Redesigning a minibinder against a Lacrimispora helix-turn-helix transcriptional regulator

The target, possibly one domain of the full regulator: MKGGQIMYDIFEQLLQKNGVTAYKVSKETGVTQSTLSDWKRGRSTPKTDNMKKIADYFGVTVDYLMTGEDAKVTTPEVSRIETLAAHFEGEEITDEEMEEIMNYVKFVKSRRKK

The starting binder, 78 residues long: SPGETEEERRRRIRMSLTMQLLRIARRVMRAVRMKTRRIRRNAKGMSKREVMRKIMRVRMKGMVILKLIPQVIDQINQ

Computed backbone of the complex, before any changes:
């Protein structure tokens, strides 16, 4: 079992999901490009300190980077926004759906007055 | 994760939720661009006014969703 390559596949999925390049991650985290290149090529796996920096950048755990298993944290608010975005991406939002969005905005604003 | 404090866990959770929301915002902005391009490509036989109306409707729908994101980010990070 080649754990380093599995971990790199997870890293690549995170790059795609977050719309960033390995270069940007290198600049933002301080993990060198050579470290990331060696990882991609299967020569070595980043040390724990570097894995921590990468995990922190993406908002995931080191365990997730190493195994691909971690429960994604979400809230009802984030999940609702994800659902609205997915509907918008795939189909035109109906007038009924737009009313639901506007009611949600109104609800969020009323909680701020408290 | 084993070994993290409750404060570290809460900070990690807030960052994860924030990153999810920012990713959603980028997806919505991309969708607006793609729908706009499709409208312009399929504009044969349409007046310029009709094309702009369709584009503005797409933009309005995207804007409503995009306005929610900073509100929820602020709630997460207060």
């Amino acid at each position: 079992m080649k754990g380093g390559q599995i971990m790199y596949d997870i890293f690549e999925q995170l790059l795609q999901k977050n719309g960033v390049t390995a270069y940007k991650v290198s600049k933002e985290t301080g993990v060198t490009q050579s470290t990331l290149s060696d990882w991609k090529r299967g020569r070595s796996t980043p040390k724990t300190d570097n894995m921590k920096k990468i995990a922190d950048y993406f908002g995931v755990t080191v365990d997730y980077l190493m195994t691909g298993e971690d429960a994604k944290v979400t809230t009802p608010e984030v999940s609702r926004i994800e659902t609205l975005a997915a509907h918008f991406e795939g189909e035109e939002i109906t007038d009924e759906e737009m009313e639901e969005i506007m009611n949600y905005v109104k609800f969020v604003k009323s909680r701020r007055k408290k | 994760s084993p070994g993290e404090t409750e404060e570290e866990r809460r900070r990690r959770i807030r960052m994860s939720l924030t990153m999810q929301l920012l990713r959603i915002a980028r997806r919505v902005m991309r969708a607006v661009r793609m729908k706009t391009r499709r409208i312009r490509r399929n504009a044969k036989g349409m007046s310029k006014r009709e094309v702009m109306r369709k584009i503005m409707r797409v933009r309005m729908k995207g804007m409503v969703i995009l306005k929610l994101i900073p509100q929820v980010i602020d709630q997460i990070n207060q």

The site lies toward the target's C-terminus, where helices present the nonpolar residues V78, I81, A85, F88, M98 and V105. Around them lie a loop from D70 to T75, an acidic stretch from E89 to D95, and the basic residues K109, R111 and R112. The binder meets this surface with two helices. All structures and outcomes here are computed, with no assay behind them. Each trial mutates the best design so far and is compared with it.

1. The first trial is A31->Y + K35->W, both in helix 1. Binder A31 rests against target F88 and E89, while binder K35 lies on F88 and hydrogen-bonds to its backbone. The predicted consequence is a large loss of binding, and the pair is dropped. The model cannot place this variant reliably. Two bulky rings may crowd the surface around target F88, but the trial cannot separate their effects.

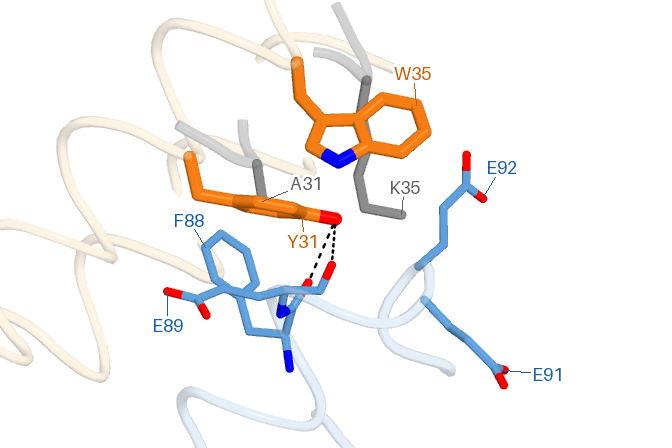
A31->Y + K35->W beside target F88, E89, E91 and E92, with old side chains gray, new ones orange and target residues blue. Only one of the repeated predictions is pictured each time, with dashes for its possible hydrogen bonds; the description keeps to bonds found in a majority of the models.

2. In L17->K + R57->L, the helix 1 leucine being replaced sits against target V73, T74 and T75, and the helix 2 arginine forms a salt bridge with target D95. The variant behaves in the model as a compromised binder and is not kept. No dependable pose emerges. Putting a charge at a packed position and removing a charge partner could each contribute.

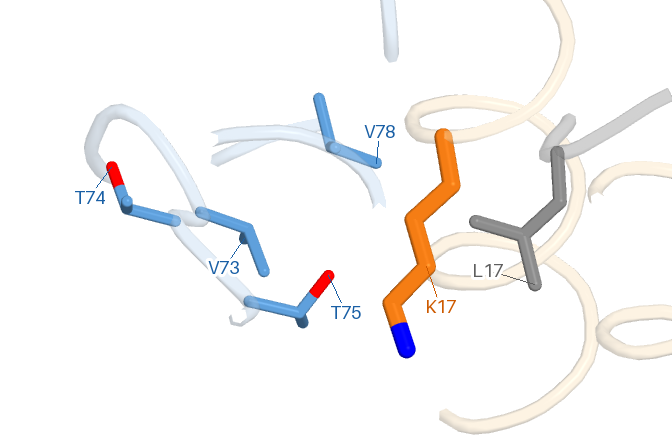
L17->K with target V73, T74, T75 and V78.

3. V58->Y replaces a helix 2 valine that touches target F88. Carrying it, the binder is predicted to be about as strong as the best design so far, so valine stays. Tyrosine still meets F88 and adds a hydrogen bond to its backbone, while binder K35 loses its hold on that residue. The gain and loss probably cancel.

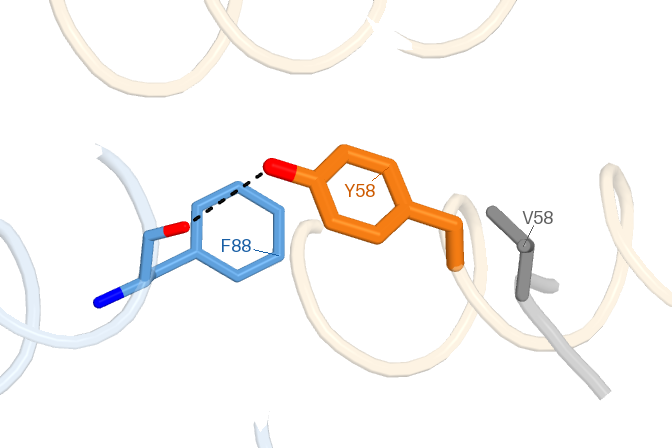
V58->Y next to target F88.

4. M19->H alters a helix 1 residue with no consistent target contact. The modeled complex suggests that binding is essentially unchanged, and the mutation is left behind. Histidine does not engage the target either, which probably explains the indifference.

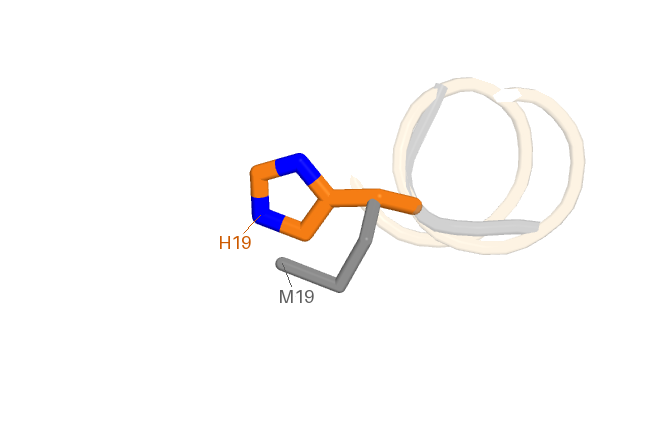
M19->H, with the old binder laid onto the new pose and no target residue near enough to draw.

5. K35->Y exchanges the lysine that lies on target F88 and bonds to its backbone. Predicted binding holds, and lysine is retained. Tyrosine hydrogen-bonds to the backbone of target F88 and E89 and leans on E91. Binder R38 gains a salt bridge with target E91, while binder A31 loses touch with target E89. Position 35 evidently has room for a ring, which casts suspicion on A31->Y in trial 1, although tryptophan is larger than tyrosine.

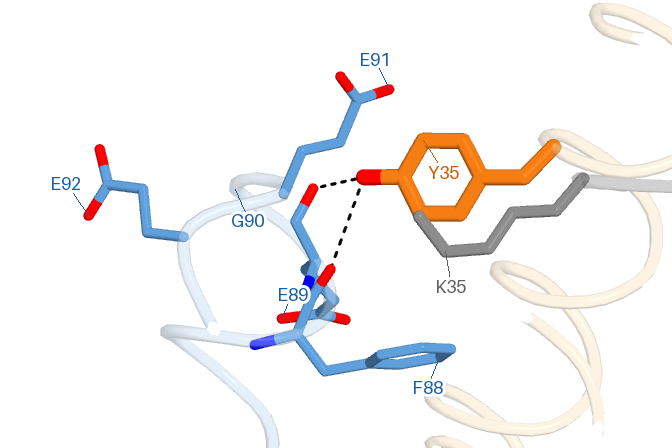
K35->Y among target F88, E89, G90, E91 and E92.

6. K61->E reverses the charge of a helix 2 residue that lies against target F88, I93 and M98 and hydrogen-bonds to the I93 backbone. The variant behaves as a greatly improved binder in the prediction and becomes the best design so far. Glutamate keeps the same contacts. Around it, binder K35 gains a hydrogen bond to the backbone of target E91, binder R57 gains one to that of target I93, and binder M60 meets target M98. Attraction to the target is an unlikely explanation, since this stretch is itself acidic. Glutamate may instead steady the binder's own basic side chains, helping them engage the loop.

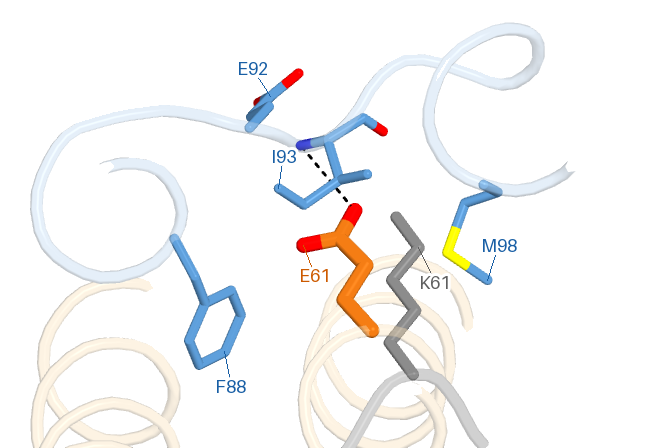
K61->E with target F88, E92, I93 and M98.

7. L21->F + R26->L changes two helix 1 residues. Binder L21 nestles against target V78 and I81, and binder R26 now touches target N18 and bonds to its backbone. With both mutations, the binder is expected to be far weaker, and neither is kept. Its position on the target becomes uncertain. Phenylalanine may be too large for its place, and leucine cannot make arginine's side-chain hydrogen bond, but the blame cannot be assigned.

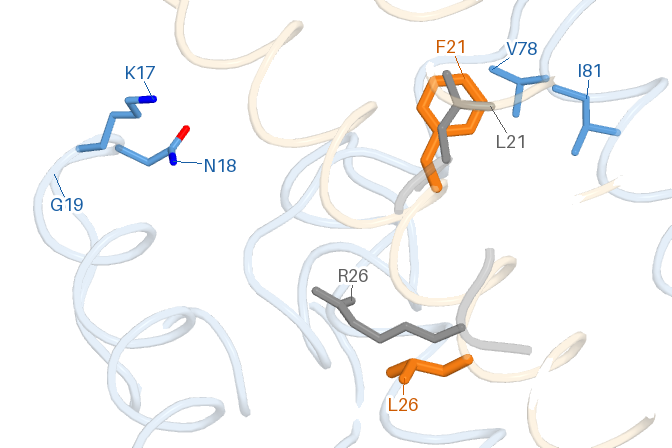
L21->F + R26->L with target K17, N18, G19, V78 and I81.

8. E8->M + R57->L combines a helix 1 position that has no lasting target contact with the arginine that binds target D95 and the I93 backbone. The model suggests that the pair loosens binding greatly, so it is discarded. Neither new residue holds on to the target, and binder M60 leaves target M98. Losing the arginine's polar links is the likelier cause, though R57->L is not tested alone.

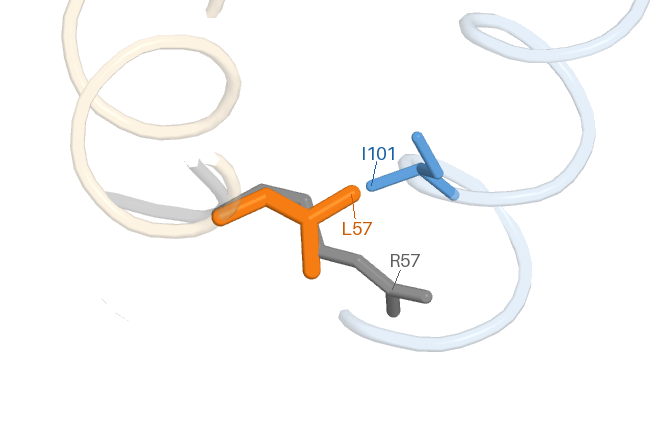
R57->L near target I101, with the old binder laid onto the new pose.

9. G62->R puts a long, charged side chain on helix 2 where glycine only grazes target F88. Computed binding worsens sharply, and glycine stays. Arginine also just brushes F88, and the contact between binder M60 and target M98 disappears. These small changes do not explain so large an effect, though the added bulk might disturb the binder's own packing.

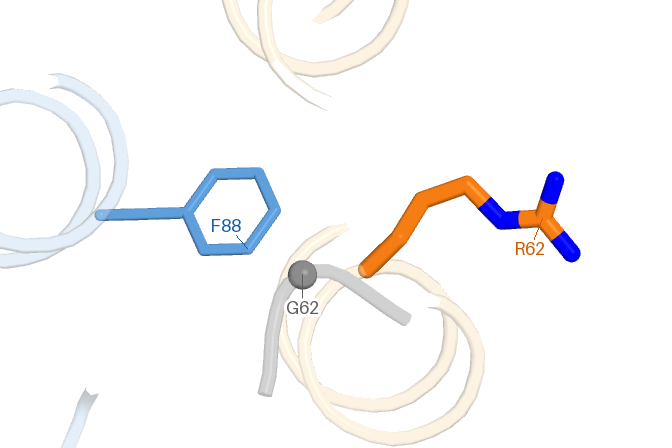
G62->R beside target F88.

10. L17->Q makes a polar substitution at the leucine resting on target V73, T74 and T75. The variant is modeled as a poorer binder and is set aside. Glutamine only skims T74 and T75. Binder Q20 loses its hydrogen bond to the target V73 backbone and binder M60 leaves target M98, although binder Q71 reaches target R112. Leucine's nonpolar surface probably holds this loop against helix 1.

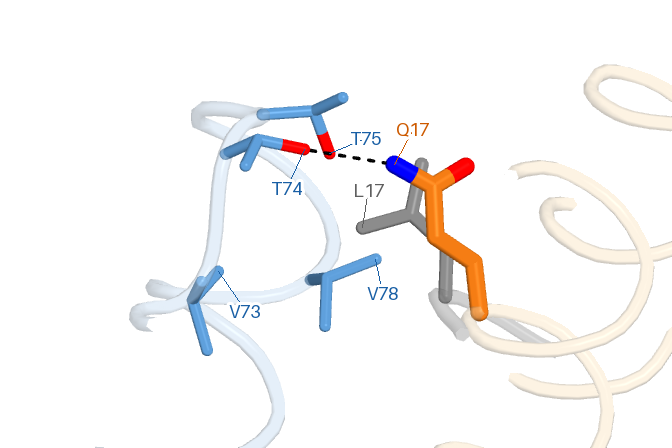
L17->Q with target V73, T74, T75 and V78.

11. A31->Y, now on its own, enlarges the alanine lying against target F88 and E89. Carrying it, the binder is predicted to be much weaker, so alanine remains. The model finds no trustworthy arrangement of the complex. Helix 1 probably approaches the target too closely here to admit a ring, and this mutation could by itself account for trial 1.

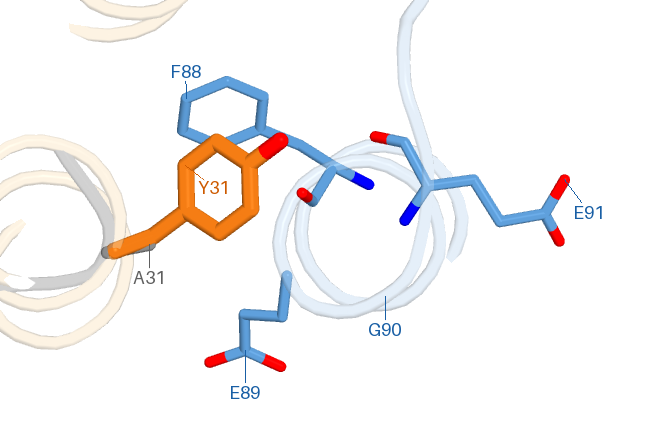
A31->Y laid onto the earlier design's pose, with target F88, E89, G90 and E91.

12. Q71->L replaces a helix 2 glutamine that currently touches target K109. The modeled complex suggests tighter binding, and the mutation is carried forward. Leucine contacts target V108, K109 and R112, although binder E61 gives up its hydrogen bond to the target I93 backbone. Lysine and arginine have long hydrocarbon stems beneath their charged tips, and together with valine these likely make a good seat for leucine.

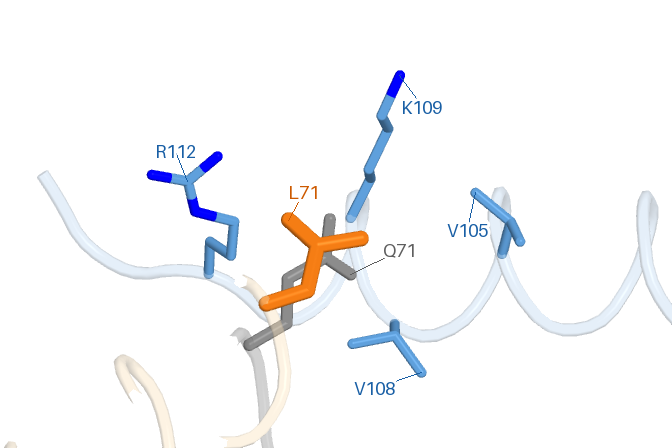
Q71->L with target V105, V108, K109 and R112.

13. P70->A + Q75->L changes the far end of helix 2. Binder P70 makes no stable target contact, and binder Q75 lightly touches target E77, V108 and R111. Predicted binding improves, and both mutations join the best design so far. Alanine stays clear of the target, while L75 lies along target R111 and R112. Binder L68 and V72 take over contact with target V108 from binder L71, and binder K67 comes near the like charge of target K109. Removing proline may regularize the helix, and leucine may exploit the arginine stems, but their shares are unknown.

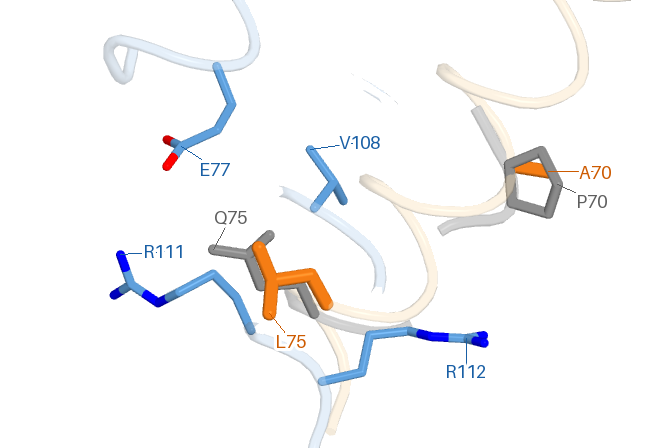
P70->A + Q75->L with target E77, V108, R111 and R112.

14. L17->I + G62->S alters the leucine on target V73, T74 and T75 and the glycine at the edge of target F88. In the model the variant behaves as a weaker binder, and it is not adopted. Isoleucine reaches only V73, while serine settles against F88. Binder P2 meets target F58 and binder E61 regains its bond to the target I93 backbone, but binder R27 no longer lies against target E89, nor binder V72 against target V108. Reduced coverage of the loop would agree with trial 10, although serine may also contribute.

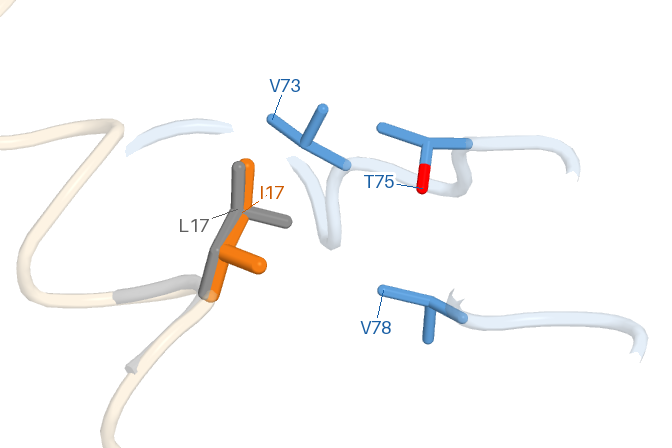
L17->I with target V73, T75 and V78, the old binder laid onto the new pose.

15. E61->K restores lysine where glutamate lies against target F88, I93 and M98. With this reversion the binder is expected to be weaker, so glutamate stays. Lysine touches M98 and bonds to the I93 backbone but no longer rests on F88 or I93. Binder R57 loses its own bond to that backbone, and binder V58 leaves target F88. As in trial 6, glutamate seems to help by organizing its neighbors.

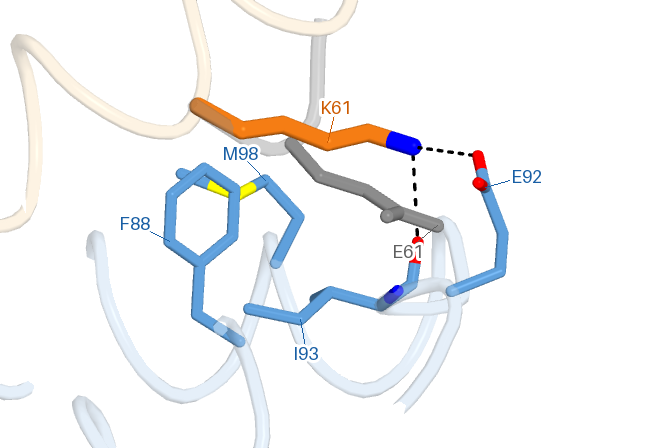
E61->K with target F88, E92, I93 and M98.

16. I24->L + V58->S changes a helix 1 isoleucine on target I81 and E82 and the helix 2 valine on target F88. The modeled complex points to much looser binding, and the pair is rejected. Leucine keeps isoleucine's partners, but serine loses F88 and the binder shifts. Binder L17, Q20 and L21 lose contacts with target T75, V73 and I81, respectively. Since tyrosine is tolerated at position 58, serine may be too small and polar to cover F88, though leucine's different shape could also cause the shift.

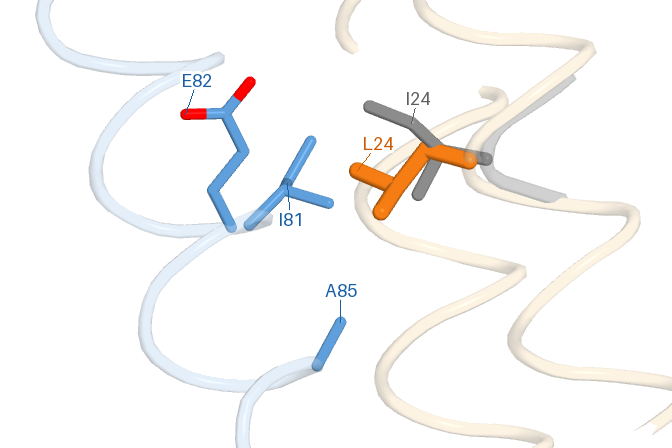
I24->L with target I81, E82 and A85, the old binder laid onto the new pose.

The best design overall comes from trial 13 and carries K61->E + P70->A + Q71->L + Q75->L. It is predicted to bind far better than the starting binder, with a confidently modeled interface.

Its sequence: SPGETEEERRRRIRMSLTMQLLRIARRVMRAVRMKTRRIRRNAKGMSKREVMRKIMRVRMEGMVILKLIALVIDLINQ

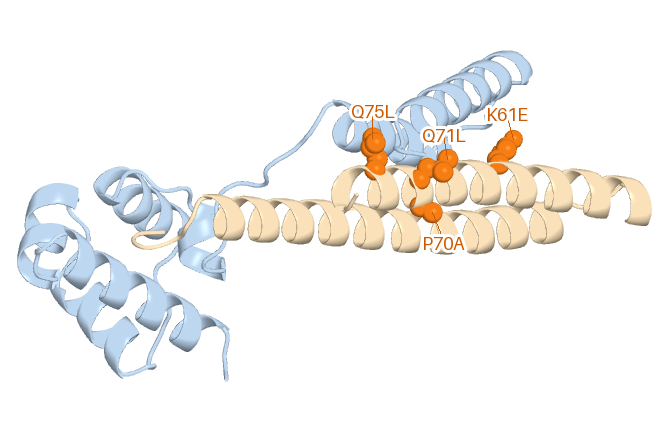
The whole final complex, with the target pale blue, the binder pale orange and the side chains that differ from the start as orange spheres.

For this target, the predictions favor a nonpolar core with polar links at its rim. Binder L21, I24, L68, I69 and V72 cover target I81, and binder V28, A31, V32, V58 and I65 gather around target F88. Position 31 appears to need a small side chain, whereas 35 and 58 accept tyrosine without gain. Leucine is the preferred residue tested at 17, against the target's V73 to T75 loop.

Along the target's acidic surface, the favored design pairs binder R27 with target E82 and E89, and binder R57 with target D95, yet glutamate outperforms lysine at binder position 61. Near the target's basic end, the models favor leucine at binder position 71 and, as a pair, alanine at 70 with leucine at 75. They argue against tyrosine at 31, glutamine at 17 and arginine at 62. Replacing binder R57 or L21, or shrinking V58, also looks risky, though that evidence comes only from paired mutations.